Interviewer: The target is a STAS domain-containing protein from Rhodospirillales, possibly just one domain of it: MKYQVSEKGNTATARISGQMTFSDRGEVSGLALALTRGNLPEIVVDLSAVEYIDSAGLGVLLILREAAQEKGRTITLTGMTGSVKEVLDLACFDTLFTFKS

The starting binder is a nanobody, numbered sequentially along its chain: EVQLVESGGGLVQPGGSLRLSCAASGRIPSILRMGWFRQAPGKGRELVASINADSSSPYYPDSVEGRFTISRDNAKRMVYLQMNSLRAEDTAVYYCAAIVEGGGGGLRAYWGQGTQVTVSS

The two are predicted to dock like this:
């Protein structure tokens, strides 16, 4: 997993690329910190460059959601297409996150 | 490869019941979650029930809660959707779907071809 975090207006955005597979807990904690330390009310996770996701990748998204909830921030998933979109729909992630095209 | 085949669709009167079945076949190394989607004419595809491989954590949207029940029979490699108190707005093509973890670790969704459910007097 590779990511870039940017802040613009009221929104902190993480653009994730490559394969959302994960074996390093420090990487997830760093991402969660980067998204929340700016005190911005909106968090966006951009999945448009994600090629595929595994069960650990779903866990990453859940950890980010928990971090956002702890700070009272909103969290939105955007840009998911193809098999990633289908997996997230079946996993009911639209009940846990806001989805935005 | 995973193959999903739906059955049990048909024509039913309002207030009636139908039971949809989905048979999973082929190489099934790791199904994590299965569910049912529906698509009415001119509408997007909508999740109507899903459940974990171990039959835990069933989910239903408000539009079907209390009327639809998803269940699994792992020995027969089947998933079922019991639909009660059917309404005209339940008319759609119903699709079975599964999240499968492949040998490379990636998750993929597999879909059946769909079965038509028509609720009409």
């Amino acid at each position: 997993m590779k990511y870039q975090v940017s802040e613009k207006g009221n929104t902190a955005t993480a653009r994730i690329s490559g394969q959302m597979t994960f074996s390093d807990r420090g990487e997830v904690s760093g991402l969660a910190l980067a998204l929340t330390r700016g005190n911005l009310p909106e968090i966006v996770v951009d999945l448009s460059a994600v090629e595929y996701i595994d069960s650990a990748g779903l866990g990453v998204l859940l950890i980010l959601r928990e971090a956002a909830q702890e700070k009272g921030r909103t969290i939105t998933l955007t840009g998911m297409t193809g098999s990633v979109k289908e997996v997230l729909d079946l996993a009911c992630f639209d009940t846990l996150f806001t989805f935005k095209s | 490869e995973v193959q999903l085949v739906e059955s049990g669709g048909g024509l039913v009167q309002p207030g009636g019941s139908l039971r949809l079945s989905c048979a999973a076949s082929g190489r099934i190394p790791s199904i994590l979650r299965m569910g049912w989607f529906r698509q009415a004419p001119g509408k997007g595809r909508e999740l109507v029930a899903s459940i974990n491989a171990d039959s835990s954590s069933p989910y239903y949207p408000d539009s079907v809660e209390g009327r639809f029940t998803i269940s699994r029979d792992n020995a027969k490699r089947m998933v079922y959707l019991q639909m009660n108190s059917l309404r005209a707005e339940d008319t759609a093509v119903y699709y079975c779907a599964a999240i499968v973890e492949g040998g490379g670790g990636g998750l993929r969704a597999y879909w059946g071809q769909g079965t038509q459910v028509t609720v009409s007097s």

Which part of the target concerns us?

Designer: A largely helical surface where target Leu58, Val87, Leu90 and Ala91 offer hydrophobic side chains, alongside Ser55, Glu86, Asp89 and Thr95. Target loops add Tyr52, Ile53, Asp54 and Cys92. Every structure and effect here is predicted, and none is measured.

Interviewer: What does p.Arg33Gly/p.Met34Tyr/p.Leu107Ile do to the nanobody?

Designer: These substitutions fall in the binding loops CDR1 and CDR3. The starting design, our baseline, has no reliable placement on the target, so its contacts are unknown. The variant ranks lower. It cannot be placed either, leaving no structural explanation.

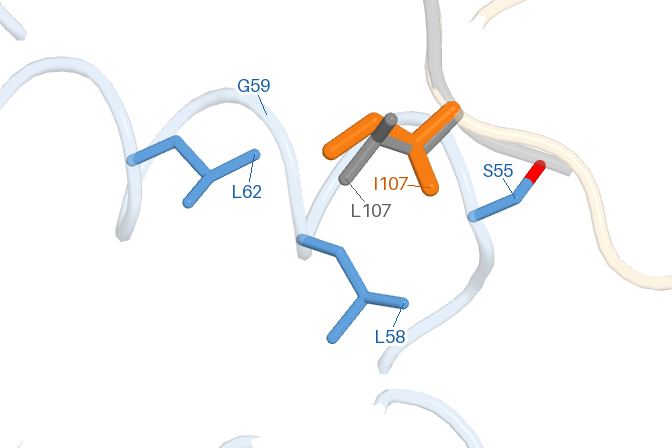
Binder p.Leu107Ile is overlaid near target Ser55, Leu58 and Leu62, with the old side chain gray, the new orange and target residues blue. Throughout, dashed lines are the polar contacts of just the one model drawn; a bond that most other predictions lack is treated as absent in the text.

Interviewer: And p.Gly35Arg/p.Glu101Tyr/p.Leu107Val?

Designer: This trial alters the same loops, again without known contacts, and is computed to be unfavorable. The binding mode stays unresolved, and the starting design remains the baseline.

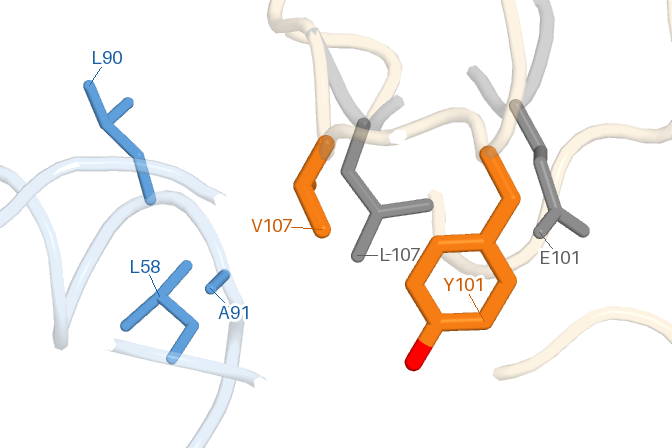
Binder p.Glu101Tyr/p.Leu107Val is overlaid near target Leu58, Leu90 and Ala91.

Interviewer: What about p.Pro58Thr/p.Gly106Pro/p.Ala109Val?

Designer: Binder Pro58 is in CDR2 and the others in CDR3, none with assignable contacts. The combination is expected to enhance affinity greatly and becomes the baseline. A credible complex emerges: binder Pro106 rests against target Tyr52, and binder Val109 against target Glu86, Val87 and Leu90. Binder Thr58 makes no lasting contact. Proline may stiffen the loop while valine buries more hydrophobic surface, but their contributions cannot be separated.

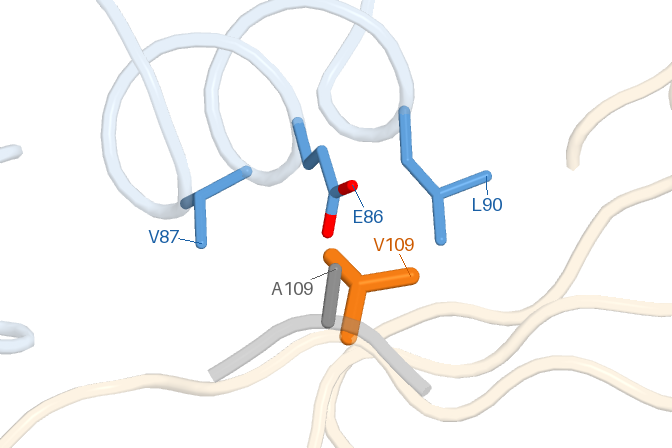
Binder p.Ala109Val appears with target Glu86, Val87 and Leu90.

Interviewer: How does p.Ala98Trp/p.Ile99Asp/p.Val109Tyr fare?

Designer: Besides binder Val109, this replaces two CDR3 residues: Ala98, which grazes target Leu90, and Ile99, which lies against target Val87, Leu90 and Ala91. It ranks far lower. No dependable complex remains, perhaps because the aromatic rings crowd the interface and aspartate brings charge to a nonpolar patch.

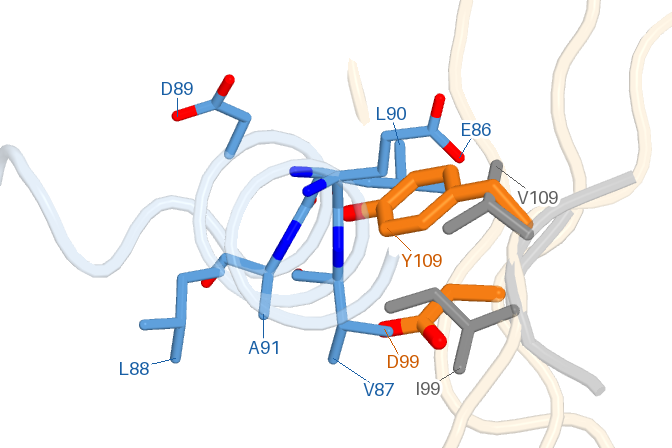
Binder p.Ile99Asp/p.Val109Tyr is overlaid on the baseline near target Glu86, Val87, Leu90 and Ala91.

Interviewer: And p.Ser50Ile/p.Pro106Met?

Designer: Binder Ser50, in CDR2, hydrogen-bonds to the backbone of target Leu90, while binder Pro106 meets target Tyr52. Replacing them is computed to be strongly unfavorable. Placement becomes uncertain. Isoleucine lacks serine's hydroxyl and methionine lacks proline's rigidity, and either could matter.

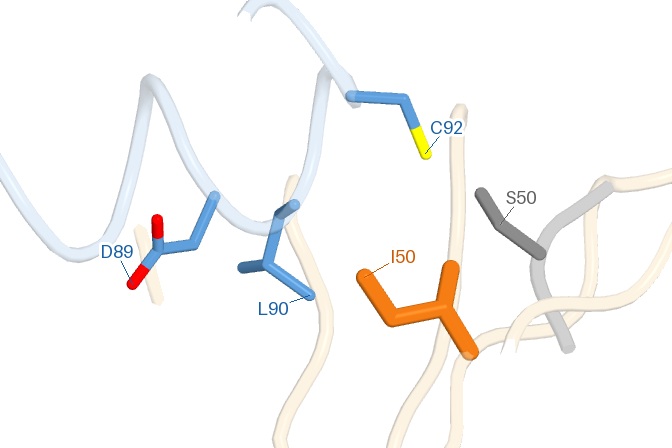
Binder p.Ser50Ile appears with target Asp89, Leu90 and Cys92.

Interviewer: What happens with p.Asn52Asp/p.Asp54Ala?

Designer: Neither of these binder CDR2 residues consistently touches the target. The pair ranks higher and is carried forward. The new side chains also stay clear, but binder Arg33 gains a hydrogen bond to the backbone of target Leu90. Moving the negative charge within CDR2 might help orient that arginine.

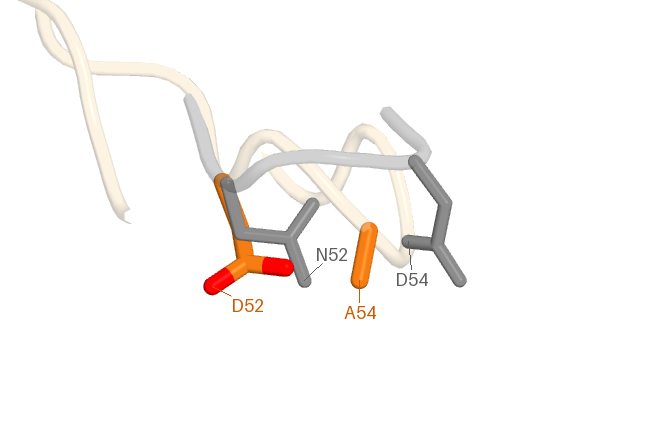
Binder p.Asn52Asp/p.Asp54Ala is shown with no target residue close enough to draw.

Interviewer: What of p.Leu107Gln/p.Val109Lys?

Designer: Binder Leu107 shares a backbone-to-backbone hydrogen bond with target Ile53 and nestles against target Asp54, Leu58 and Val87. Binder Val109 now contacts target Glu86 and Val87. The substitutions are expected to reduce affinity sharply. No convincing complex forms, suggesting that this stretch needs nonpolar side chains, even with an acidic target residue nearby.

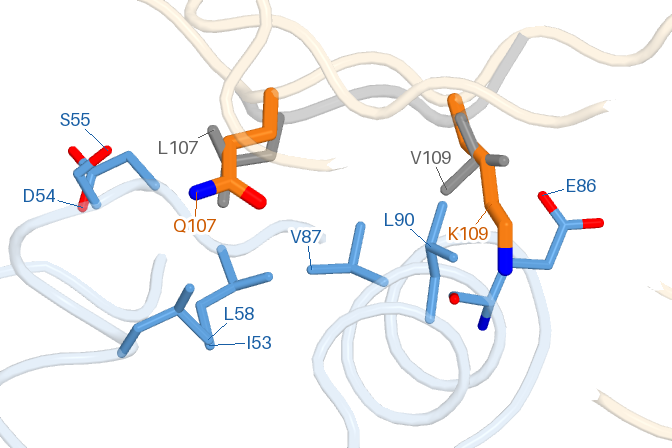
Binder p.Leu107Gln/p.Val109Lys is overlaid on the baseline near target Ile53, Leu58, Glu86 and Val87.

Interviewer: And p.Met34Phe/p.Leu107Arg?

Designer: This changes the same leucine along with binder Met34, which brushes target Leu90. It ranks far below the baseline and cannot be reliably placed. Arginine is probably costly to bury beside target Leu58 and Val87, and phenylalanine may disturb the nanobody's own packing.

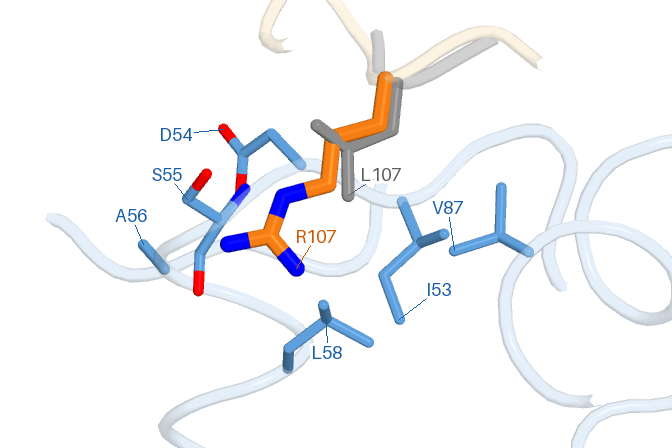
Binder p.Leu107Arg is overlaid on the baseline near target Ile53, Asp54, Leu58 and Val87.

Interviewer: How about p.Ile99Val/p.Val109Arg?

Designer: Between them, the original residues cover target Glu86, Val87, Leu90 and Ala91. The change is computed to be highly unfavorable, and the binding mode is lost. Trimming isoleucine may loosen the fit, but the long, charged arginine could be responsible on its own.

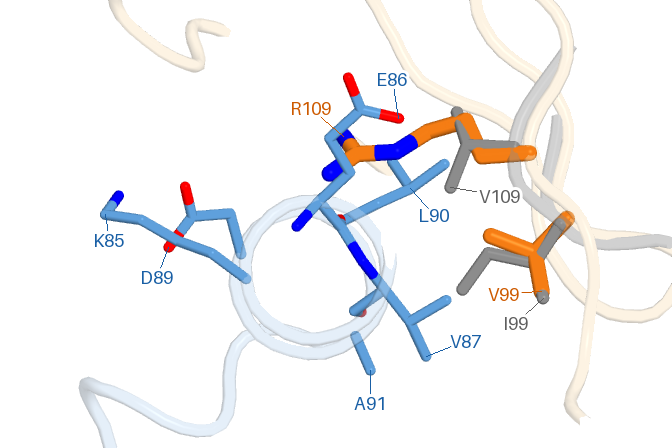
Binder p.Ile99Val/p.Val109Arg is overlaid on the baseline near target Glu86, Val87, Leu90 and Ala91.

Interviewer: What does p.Arg33Met/p.Gly105Tyr do?

Designer: Binder Arg33 bonds to target Leu90's backbone and leans on target Ala91, while Gly105 in CDR3 skims target Tyr52 and Asp54. This trial ranks far lower. Binder Met33 still contacts target Leu90 and Ala91, binder Tyr105 grazes target Asp54, and binder Val109 regains target Leu90. However, methionine cannot supply arginine's hydrogen bond. That loss is a plausible cause, though replacing glycine may also strain CDR3.

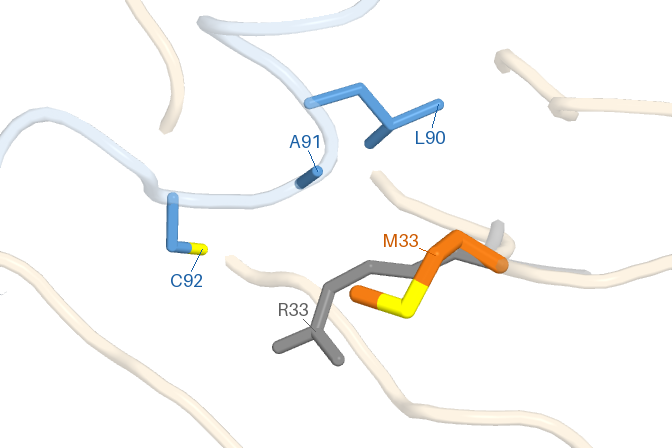
Binder p.Arg33Met appears with target Leu90, Ala91 and Cys92.

Interviewer: And p.Gly35Ser/p.Tyr59Leu/p.Ile99Phe?

Designer: Binder Gly35 just reaches target Leu90, Tyr59 in CDR2 lies against target Cys92 and Thr95, and binder Ile99 covers the hydrophobic patch. Together the substitutions are expected to reduce affinity greatly. The complex becomes ill defined. Serine and phenylalanine may crowd target Leu90, while leucine gives up tyrosine's broad ring.

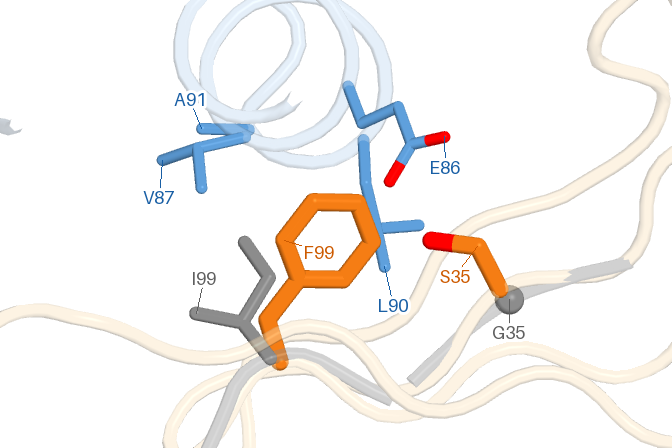
Binder p.Gly35Ser/p.Ile99Phe is overlaid on the baseline near target Val87, Leu90 and Ala91.

Interviewer: What about p.Ile99Arg/p.Pro106Val?

Designer: The isoleucine faces target Val87, Leu90 and Ala91, and the proline faces target Tyr52. The variant ranks much lower, with no trustworthy placement. Charge on the hydrophobic patch and a less constrained loop are both possible reasons.

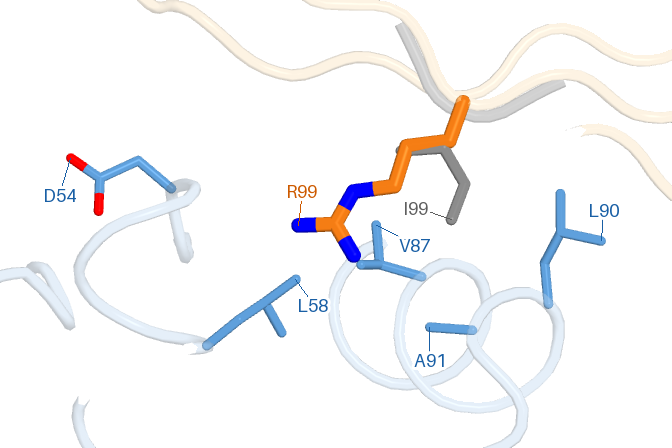
Binder p.Ile99Arg is overlaid on the baseline near target Leu58, Val87, Leu90 and Ala91.

Interviewer: How does p.Ser30Gly/p.Ala54Gly compare?

Designer: Binder Ser30 in CDR1 and Ala54 in CDR2 have no persistent target contacts. The variant ranks about the same, so the baseline stays. Neither glycine engages the target, which may explain the tolerance. Binder Arg45 gains a salt bridge to target Glu86, without evident net benefit.

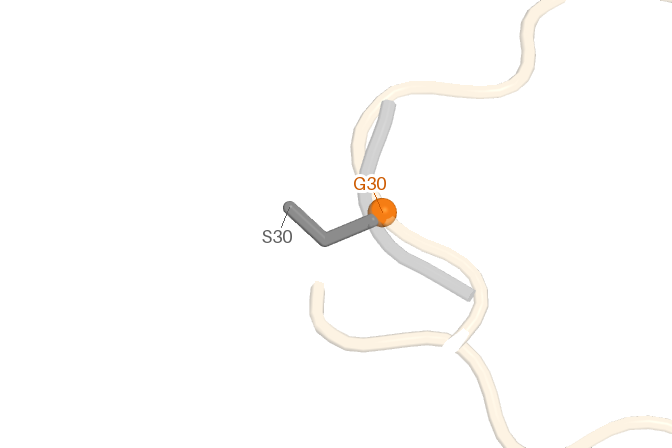
Binder p.Ser30Gly is shown with no target residue within drawing range.

Interviewer: And p.Ser50Pro/p.Ala98Pro/p.Gly105Asp?

Designer: All three binder residues make light contacts in this baseline: the serine with target Leu90 and Cys92, the alanine with target Leu90, and the glycine with target Tyr52 and Asp54. The set is computed to be very unfavorable. No clear complex survives. The prolines may distort the strands supporting the loops, and aspartate may repel target Asp54.

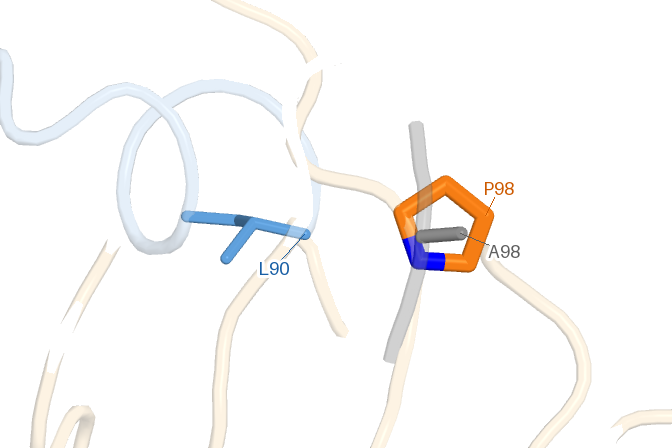
Binder p.Ala98Pro is overlaid on the baseline near target Leu90.

Interviewer: What comes of p.Ser50Asp/p.Ile99Pro?

Designer: Both original residues meet target Leu90, the serine only lightly. Replacing them is expected to reduce affinity substantially, and the nanobody's position becomes uncertain. Aspartate may be hard to bury there, while proline could bend the base of CDR3 and sacrifice isoleucine's packing.

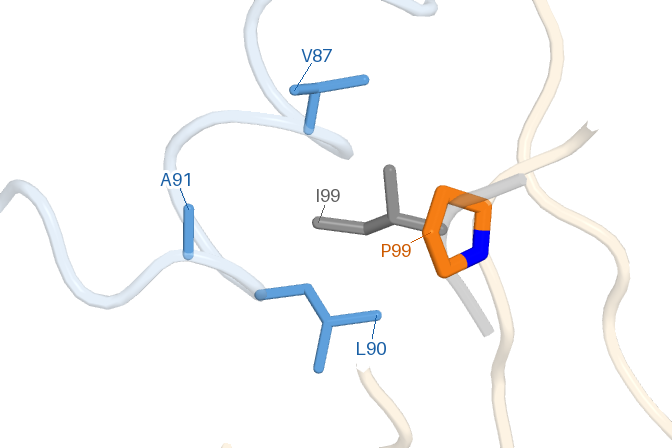
Binder p.Ile99Pro is overlaid on the baseline near target Val87, Leu90 and Ala91.

Interviewer: And p.Ser50Ile/p.Glu101Asn?

Designer: Binder Ser50 borders target Leu90 and Cys92, and Glu101 in CDR3 hydrogen-bonds to target Ser55. This pair ranks far lower, without a settled binding mode. Isoleucine may be too bulky, and asparagine too short to keep the bond.

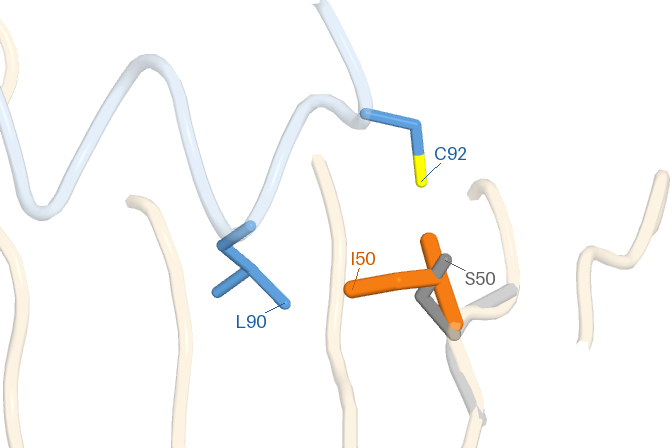
Binder p.Ser50Ile is overlaid on the baseline near target Leu90 and Cys92.

Interviewer: What about p.Arg33Asn/p.Ser50Met?

Designer: The arginine bonds to the backbone of target Leu90, a residue the serine also brushes. The trial is computed to be strongly unfavorable and yields no reliable complex. Asparagine probably lacks arginine's reach, and methionine may need more room than serine leaves.

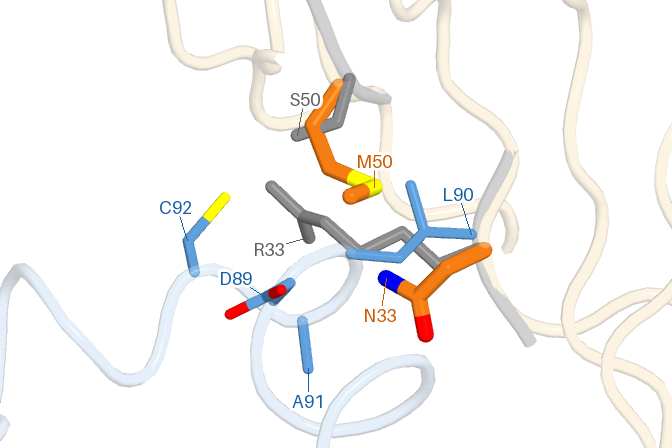
Binder p.Arg33Asn/p.Ser50Met is overlaid on the baseline near target Leu90, Ala91 and Cys92.

Interviewer: How does p.Tyr59Thr/p.Glu101Tyr fare?

Designer: Binder Tyr59 covers target Cys92 and Thr95, while binder Glu101 bonds to target Ser55. The result ranks far lower, and its contacts cannot be assigned. Threonine offers less packing surface, and a tyrosine ring may not reproduce glutamate's bonding geometry.

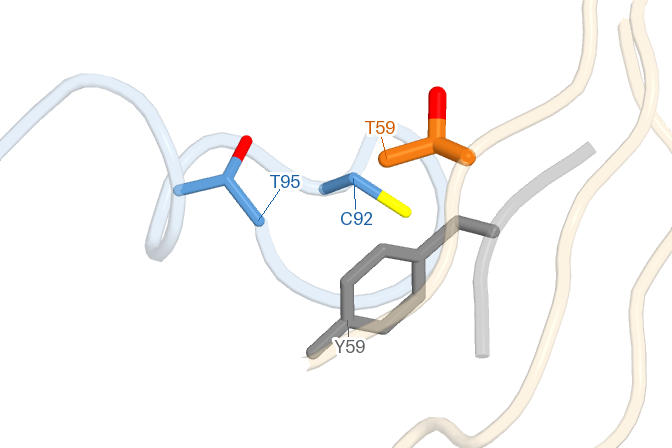
Binder p.Tyr59Thr appears with target Cys92 and Thr95.

Interviewer: And p.Pro29Asp/p.Gly103Arg?

Designer: Neither Pro29 in CDR1 nor Gly103 in CDR3 keeps contact with the target. The pair is expected to enhance affinity and joins the baseline. The new residues make no stable contacts either, so the interface does not explain the gain.

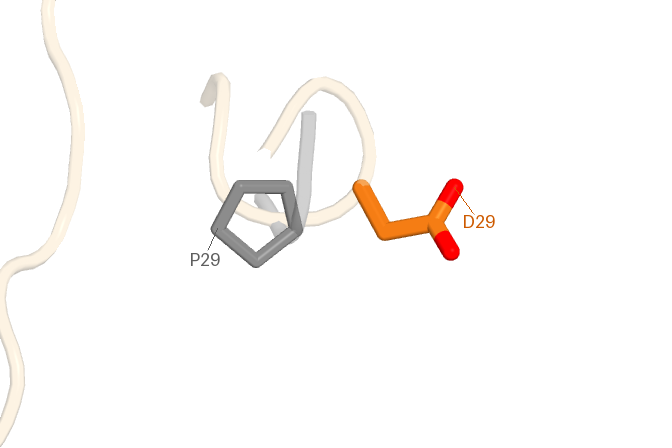
Binder p.Pro29Asp is shown with no target residue near enough to draw.

Interviewer: Which design ranks highest overall?

Designer: The one carrying p.Pro29Asp/p.Asn52Asp/p.Asp54Ala/p.Pro58Thr/p.Gly103Arg/p.Gly106Pro/p.Ala109Val. It ranks far higher than the start, with a confidently predicted interface. Its sequence is: EVQLVESGGGLVQPGGSLRLSCAASGRIDSILRMGWFRQAPGKGRELVASIDAASSSTYYPDSVEGRFTISRDNAKRMVYLQMNSLRAEDTAVYYCAAIVEGRGGPLRVYWGQGTQVTVSS

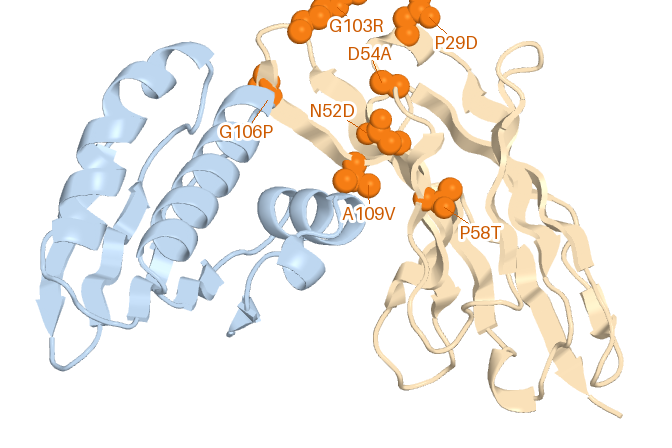
The whole final complex shows the target in pale blue, the binder in pale orange and side chains that differ from the start as orange spheres.

Interviewer: So what does this target want from a binder?

Designer: The predictions favor a hydrophobic CDR3 face of closely matched size: binder Ile99 on target Leu90 and Ala91, binder Leu107 on target Leu58 and Val87, and binder Val109 on target Glu86 and Val87. Rings extend that face, with binder Pro106 on target Tyr52, binder Tyr59 on target Cys92 and Thr95, and the nanobody's framework Phe37 on target Asp89 and Leu90.

They also favor keeping the hydrogen bonds: binder Arg33 to target Leu90's backbone, binder Glu101 to target Ser55, framework Trp111 to target Glu86, and the backbone link between binder Leu107 and target Ile53.

On the binder, they argue against charge at positions 99, 107 and 109, aromatic bulk at 99 and 109, anything larger than serine at 50, and proline at the base of CDR3. Every trial combines substitutions, so these individual preferences are inferences. Once this interface is in place, the predictions favor preserving its contact residues and varying loop positions outside it.